Mutating a minibinder against an antibiotic biosynthesis monooxygenase

The target is an antibiotic biosynthesis monooxygenase from a Chloroflexota bacterium.

Target sequence: MTLEGRIRSVLLLQPRDGDYDALVALFKQHDILGLAMREAGCLNAELQVPVNRTGPIVVTAVWTSAAGYAAWRSHPVRERLSTDIERLTERAPESIAGGVYTIAAAVG

Starting binder sequence: SEEEKMEELLEKYFEEYEEEYPGKSINGQVVLDILVIVAKELGLDDAEFDKYFKLLQEWLAENQ

Predicted starting complex, target first:
């Protein structure tokens, strides 16, 4: 399956007090990435910790379509967890830059 | 036409965004959120949503 033409989302989360493990644990505890795959058109998702533990955690996902990603952004579970995420980040999630991208080329 | 109504609603909501958040740039996530509102008002299905999302991204690239 080629990902070319699909939508990729990127969310940047700066851990409060450098506590990368707390954010990782939150995502695992609630199976946030798996939920996106089961309930919104998410094809894959990763939570990535910088190798040197400096800078933001990257949450990236590939979606079947922009509509699928839009549904995830408004999903009740995601909204319910936003307070917990905000407590663990230095800035409110809506203030952290991220992006939505078209995958123009892919191999694999 | 549906395209004319789409453009009118998009202009309305982009103007409202700029009034609420003066000076903030419009990125792909803002475009997505506004399109969700417009799609609900026009009753767009997912395929139509995806089509207009792509067109809006192209429009932003040409007008920035």
């Amino acid at each position: 399956m080629t990902l070319e033409g699909r939508i990729r989302s990127v969310l940047l989360l700066q851990p409060r007090d450098g506590d990368y493990d707390a954010l990782v644990a939150l995502f695992k505890q609630h199976d946030i990435l798996g939920l996106a795959m089961r309930e919104a058109g998410c094809l894959n998702a990763e939570l990535q910790v910088p190798v040197n533990r400096t800078g933001p955690i990257v949450v990236t996902a590939v979606w079947t379509s922009a509509a699928g990603y839009a549904a995830w952004r408004s999903h009740p579970v995601r909204e319910r967890l936003s307070t917990d995420i905000e407590r663990l980040t230095e800035r409110a999630p809506e203030s952290i830059a991220g992006g939505v991208y078209t995958i123009a080329a892919a191999v694999g | 036409s549906e395209e004319e109504k789409m453009e009118e609603l998009l202009e309305k909501y982009f103007e409202e965004y700029e009034e609420e958040y003066p000076g903030k740039s419009i990125n792909g996530q803002v475009v997505l959120d506004i399109l969700v509102i417009v799609a609900k008002e026009l009753g767009l299905d997912d395929a139509e949503f995806d089509k207009y999302f792509k067109l809006l991204q192209e429009w932003l690239a040409e007008n920035q």

All structures and outcomes here are computed predictions, and no affinity has been measured.

1. How does the starting binder respond to D46K, F49W and F53M, all in helix 3? Result: Predicted affinity falls. The original Asp46, Phe49 and Phe53 together cover the target's Ala66, Ala67 and Ala70, whereas the mutant cannot be placed reliably. Reversing a charge and reshaping both aromatic side chains may spoil the fit to this alanine patch, but no single mutation can be blamed. The starting design stays.

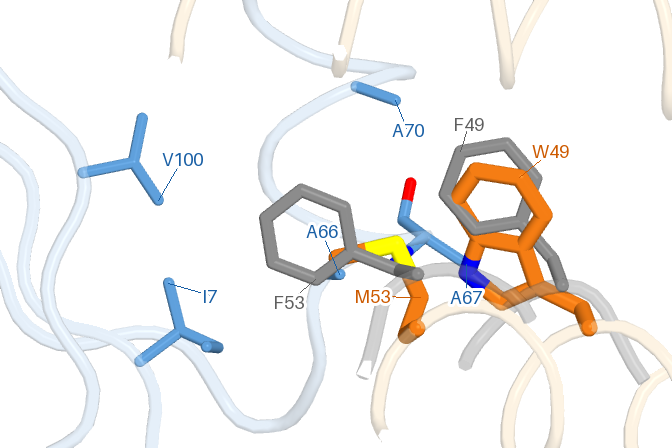
F49W and F53M overlaid on the earlier pose near target Ala66, Ala67 and Ala70, with old side chains gray, new ones orange and target residues blue. Throughout, dashed lines are the polar contacts of just the one model drawn; the text goes by what most predictions agree on, which may be fewer bonds.

2. What does Q29N, which shortens an amide side chain in binder helix 2, do? Result: It is expected to enhance affinity. Gln29 hydrogen-bonds to the target's Tyr69 and rests against Gly99 and Val100. Asn29 keeps the Tyr69 bond and trades the other contacts for packing and a hydrogen bond with target Arg73. The shorter amide probably sits better among these polar groups. Q29N is carried forward.

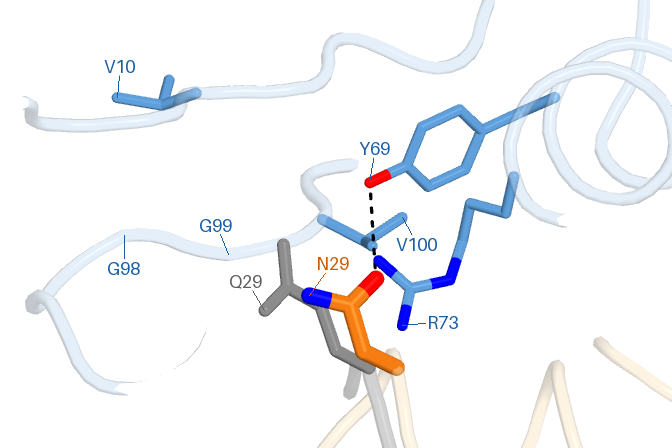
Q29N beside target Tyr69, Arg73, Gly99 and Val100.

3. How does K24Y, in the binder loop after helix 1, compare with the best design so far? Result: The mutant ranks higher. Lys24 has no lasting contact with the target, while Tyr24 lies against its Ile96. The pose shifts: binder Tyr21 meets target Pro93 and Ile96, and binder Asn27 hydrogen-bonds to the Ile96 backbone, although binder Asn29 loses its bond to Arg73. An aromatic ring plausibly suits this nonpolar stretch of target loop better than a flexible, charged chain. K24Y is kept.

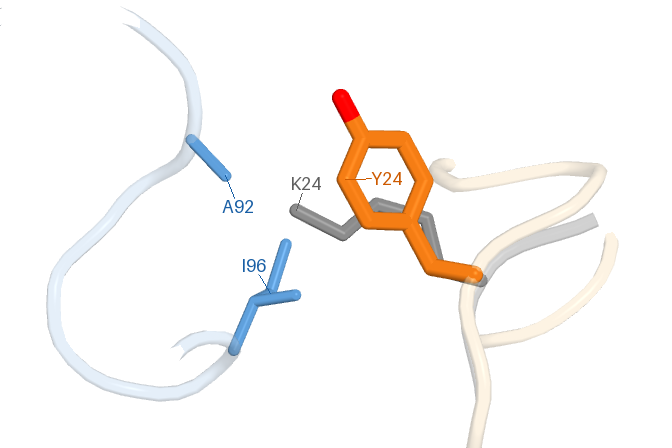
K24Y near target Ala92 and Ile96, with the old binder laid onto the new pose.

4. What follows from Y17W and E20K in binder helix 1, together with V36I in helix 2? Result: Predicted affinity rises. Trp17 only grazes target Ile96, which Tyr17 lay against, and neither Glu20 nor Lys20 holds a contact with the target. Ile36, like the smaller Val36, covers target Ala70. These contacts do not explain the gain, and no mutation can take the credit alone. All three are carried forward.

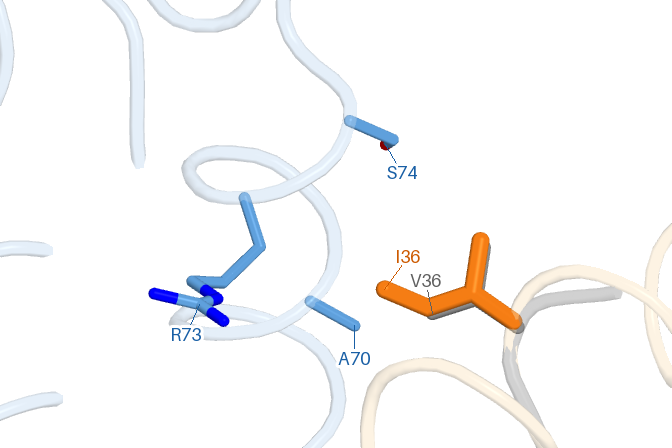
V36I facing target Ala70, Arg73 and Ser74.

5. Does L32I, which moves a side-chain branch in binder helix 2, make a difference? Result: Predicted affinity is essentially unchanged. Leu32 sits against the target's Ala66, Tyr69, Ala70 and Arg73, and Ile32 keeps all but Ala66. The site seems to accept either aliphatic shape at this size. Leu32 is retained.

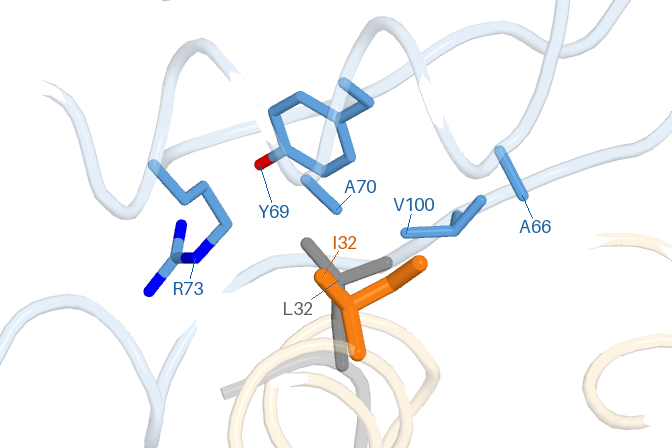
L32I among target Ala66, Tyr69, Ala70 and Arg73.

6. What is the effect of D50L in binder helix 3? Result: The mutant is far less likely to bind, by the model. Asp50 hydrogen-bonds to the backbone of target Ala66 and Ala67, at the start of a helix, where exposed NH groups commonly welcome a carboxylate. Leucine cannot make such bonds, which probably explains why no dependable bound pose emerges. Asp50 stays.

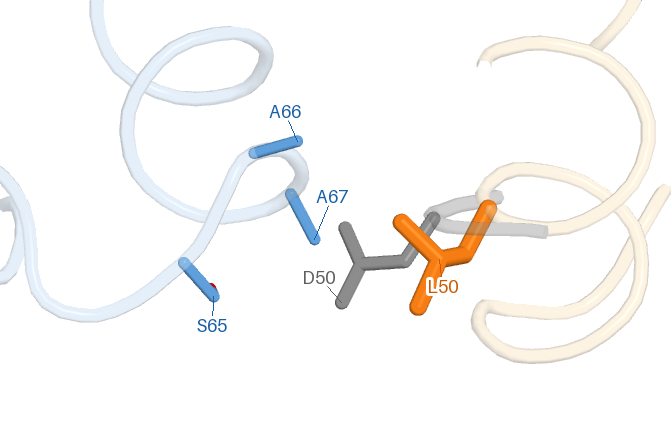
D50L next to target Ser65, Ala66 and Ala67.

7. How does the binder fare with E18K in helix 1, Y24K in the loop and L55E in helix 3? Result: It ranks lower. Positions 18 and 55 make no persistent target contact before or after, while Lys24 gives up the contact Tyr24 now has with target Pro93. Binder Asn27 loses the target's Ile96 backbone and Gly98, and binder Asn29 loses its bond to the Val10 backbone. A new hydrogen bond from binder Asp50 to target Ser65 does not appear to compensate. Given mutant 3, Y24K is the likeliest cause, though the others may contribute. None is kept.

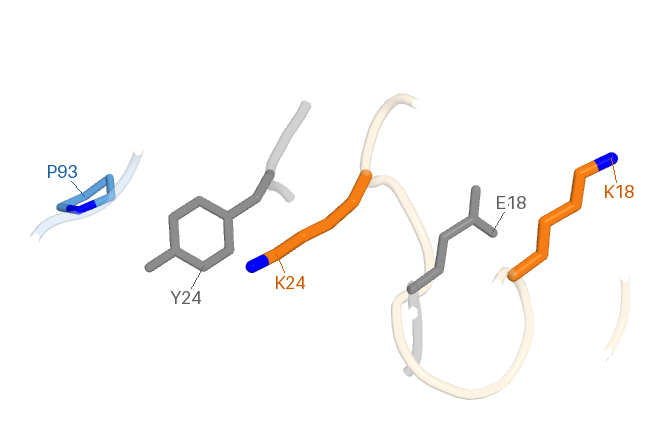
Y24K and E18K, shown with target Pro93.

8. What happens with N27Q in the binder loop plus N29G and I36V in helix 2? Result: Predicted affinity falls sharply. In the best design so far, Asn27 hydrogen-bonds to the backbone of target Ile96, Asn29 to the Val10 backbone and Tyr69, and Ile36 covers Ala70. The model finds no convincing placement for the mutant. Glycine removes the amide at 29 and may loosen the helix, while glutamine may overreach at 27, but these effects cannot be separated. All three mutations are dropped.

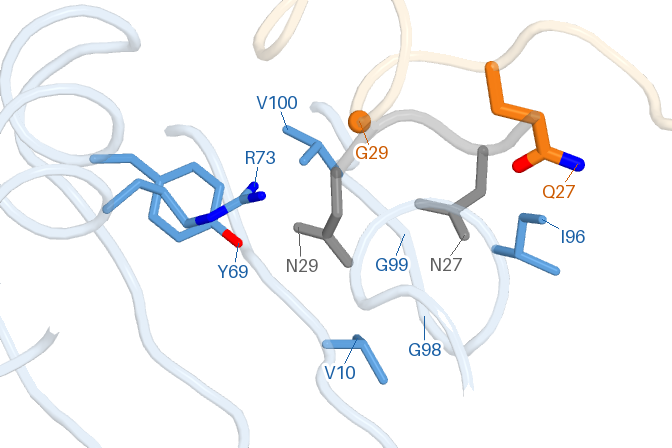
N29G and N27Q near target Val10, Tyr69, Ile96 and Gly98.

9. How does L32F, an aromatic ring in binder helix 2, perform? Result: It is expected to reduce affinity greatly. Phe32 keeps the target neighbors of Leu32 and adds Val100, and binder Ile36 now reaches target Arg73. However, binder Asn29 loses its hydrogen bond to target Tyr69, and binder Asn27 leaves Gly98. Since isoleucine is tolerated here, the ring's bulk probably displaces nearby interactions worth more than the added packing. Leu32 remains.

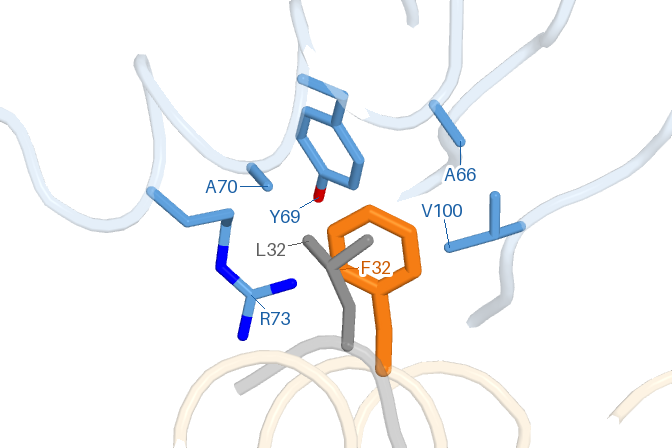
L32F with target Ala66, Tyr69, Ala70, Arg73 and Val100.

10. What does F49L do in binder helix 3? Result: Predicted affinity is lower. Phe49 spans the target's Ala66, Ala67 and Ala70, but Leu49 misses Ala67, and binder Leu32 also loses touch with target Arg73. Alanines offer a shallow nonpolar surface, which a phenyl ring seems to cover better than leucine does. Phe49 stays.

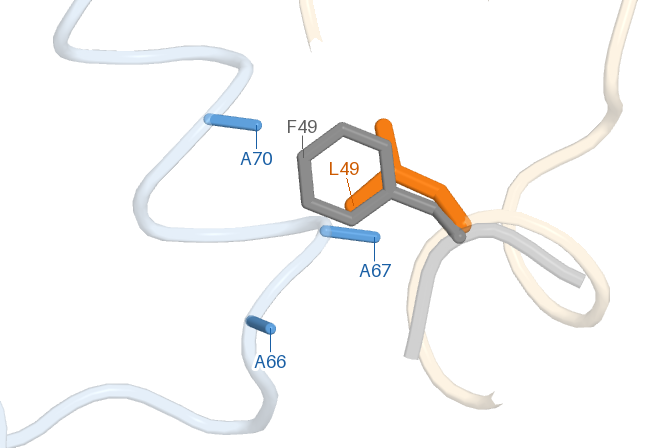
F49L over target Ala66, Ala67 and Ala70.

11. How do N27Y in the binder loop and N29T and L32W in helix 2 act together? Result: The mutant ranks far lower. Its position on the target is too uncertain to assign contacts. It lacks both asparagines that hydrogen-bond to the target's Ile96, Val10 and Tyr69, and it puts an even larger ring where phenylalanine fared badly. Lost bonds and crowding are both plausible causes. The best design so far stands.

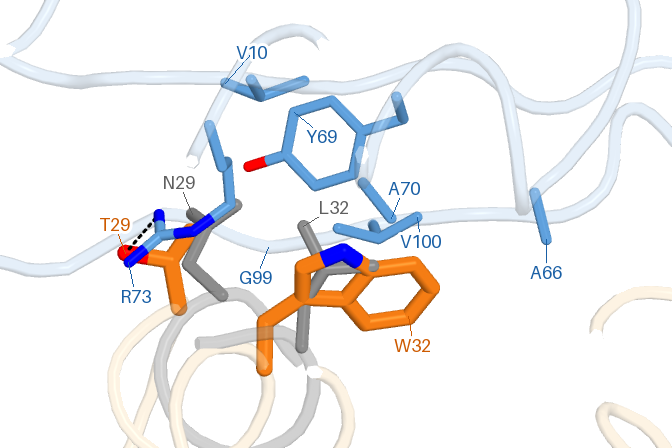
N29T and L32W near target Val10, Tyr69, Ala70 and Arg73.

12. What comes of D50E, which lengthens an acidic side chain in binder helix 3? Result: By the model, the mutant is less likely to bind. Glu50 preserves the hydrogen bonds to the backbone of target Ala66 and Ala67, adds one to Ser65, and lies against Ser65 and Ala66. The contacts alone do not account for the decline. Perhaps the longer chain costs more to hold in place. Asp50 is retained.

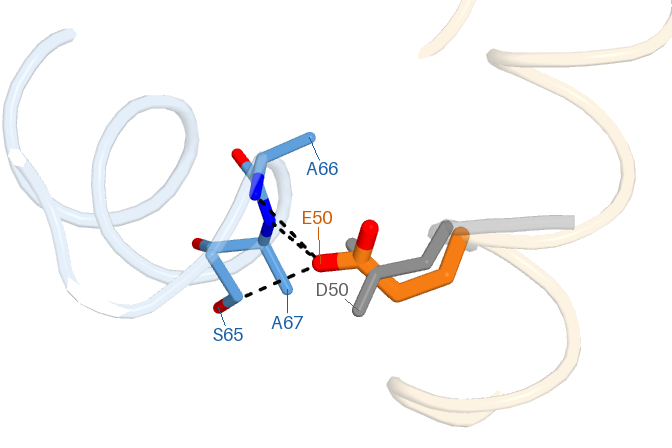
D50E beside target Ser65, Ala66 and Ala67.

13. What is the outcome of L32I in binder helix 2 with F49W and D50N in helix 3? Result: Predicted affinity is much lower. Ile32 again misses target Ala66, and Trp49 covers the same alanines as Phe49. The uncharged Asn50 bonds to the backbone of target Ala67 but no longer to Ala66. L32I alone makes little difference, so suspicion falls on the lost carboxylate, the larger ring or the combination. None is carried forward.

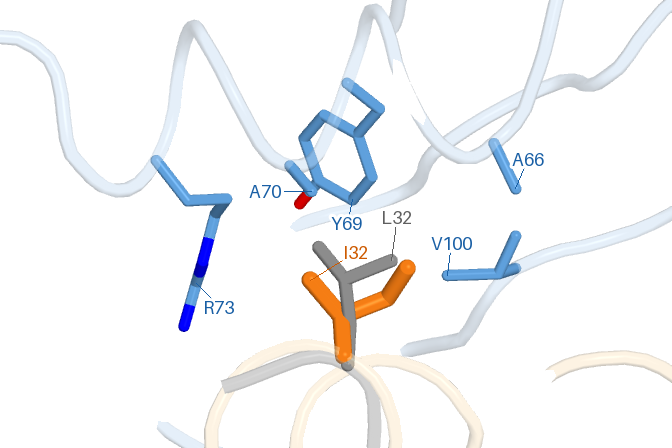
L32I against target Ala66, Tyr69, Ala70 and Arg73.

14. How does L10A, in binder helix 1, compare with the best design so far? Result: It is expected to enhance affinity. Neither Leu10 nor Ala10 stays in contact with the target, so direct contacts offer no explanation. Alanine favors helices, and the smaller side chain might alter how the binder's own helices settle, but that is conjecture. L10A is kept.

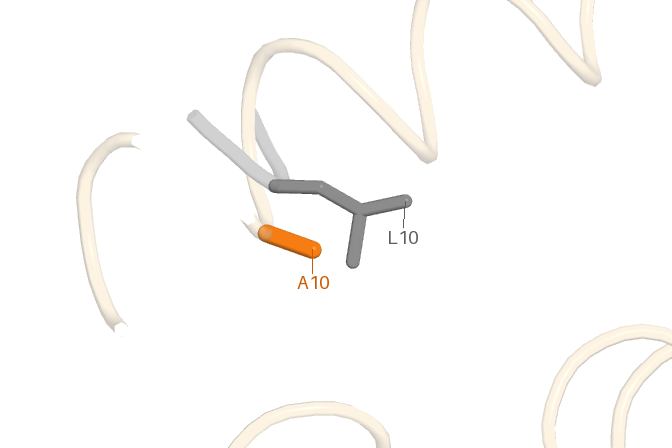
L10A, with no target residue close enough to be drawn.

15. What does Y24L do in the binder loop? Result: Predicted affinity falls. Tyr24 now rests against the target's Arg91 and Ile96, whereas Leu24 reaches only Ile96. With lysine also ranking below tyrosine, this suggests that the position benefits from a broad ring, and that being nonpolar is not enough. Tyr24 stays.

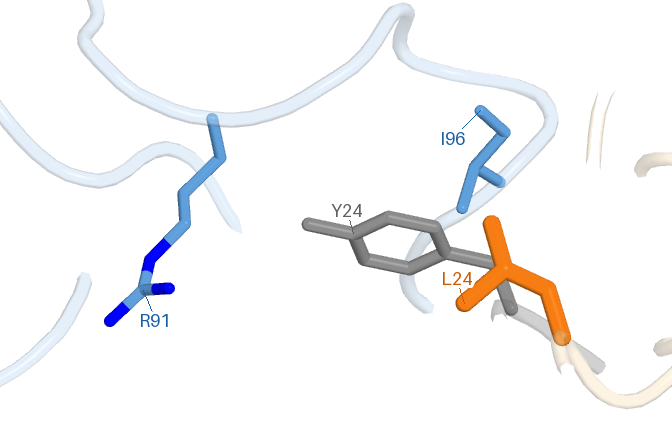
Y24L beside target Arg91 and Ile96.

16. How does the binder respond to V30H and D33Q in helix 2 with D46F in helix 3? Result: The mutant ranks far lower. Beforehand, Val30 touches target Ser95, Asp33 forms a salt bridge with Arg73 and a hydrogen bond to Ser95, and Asp46 lies against Ala67. Afterward, no trustworthy complex is predicted. Glutamine cannot replace the charge pairing, and the new rings may crowd their sites, but the share of each is unknown. All three are discarded.

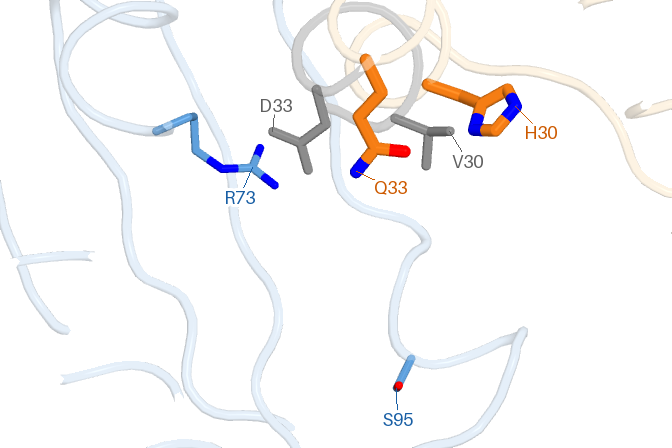
D33Q and V30H near target Arg73 and Ser95.

The best design overall is mutant 14, which carries L10A, Y17W, E20K, K24Y, Q29N and V36I. It ranks far higher than the starting binder, and its interface is predicted with confidence.

Final binder sequence: SEEEKMEELAEKYFEEWEEKYPGYSINGNVVLDILIIVAKELGLDDAEFDKYFKLLQEWLAENQ

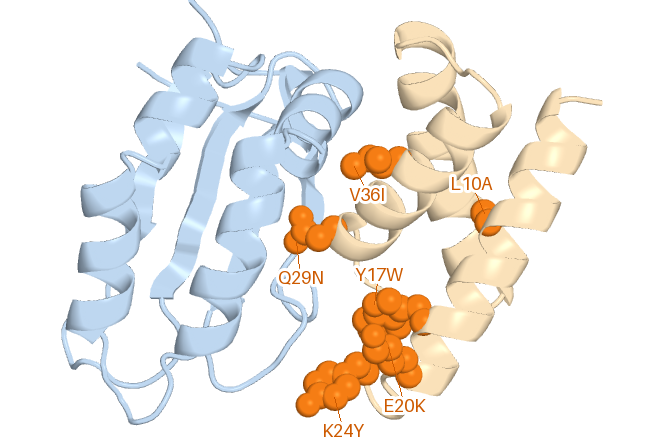
The final complex, with the target pale blue, the binder pale orange and side chains that differ from the start as orange spheres.

On the target helix running from Ala66 to Ser74, the predictions favor closely fitted nonpolar side chains: leucine or isoleucine at binder position 32 and phenylalanine at 49, flanked by Ile36 and Phe53. At the start of that helix they favor a short carboxylate, binder Asp50, over glutamate and especially leucine. Along the target loop from Arg91 to Ile96 they favor tyrosine at binder position 24, with Tyr21 and Trp17 alongside.

Between these patches, the predictions favor polar side chains. Binder Asn29 hydrogen-bonds to target Tyr69 and the Val10 backbone, Asn27 bonds to the backbone of target Ser95 and Ile96, and Asp33 pairs with target Arg73. Of these, only position 29 is tested alone. The changes to avoid, by the model, are a ring at 32, leucine at 24 or 49, lysine at 24, loss of the aspartate at 50, and combined replacements of the central polar residues.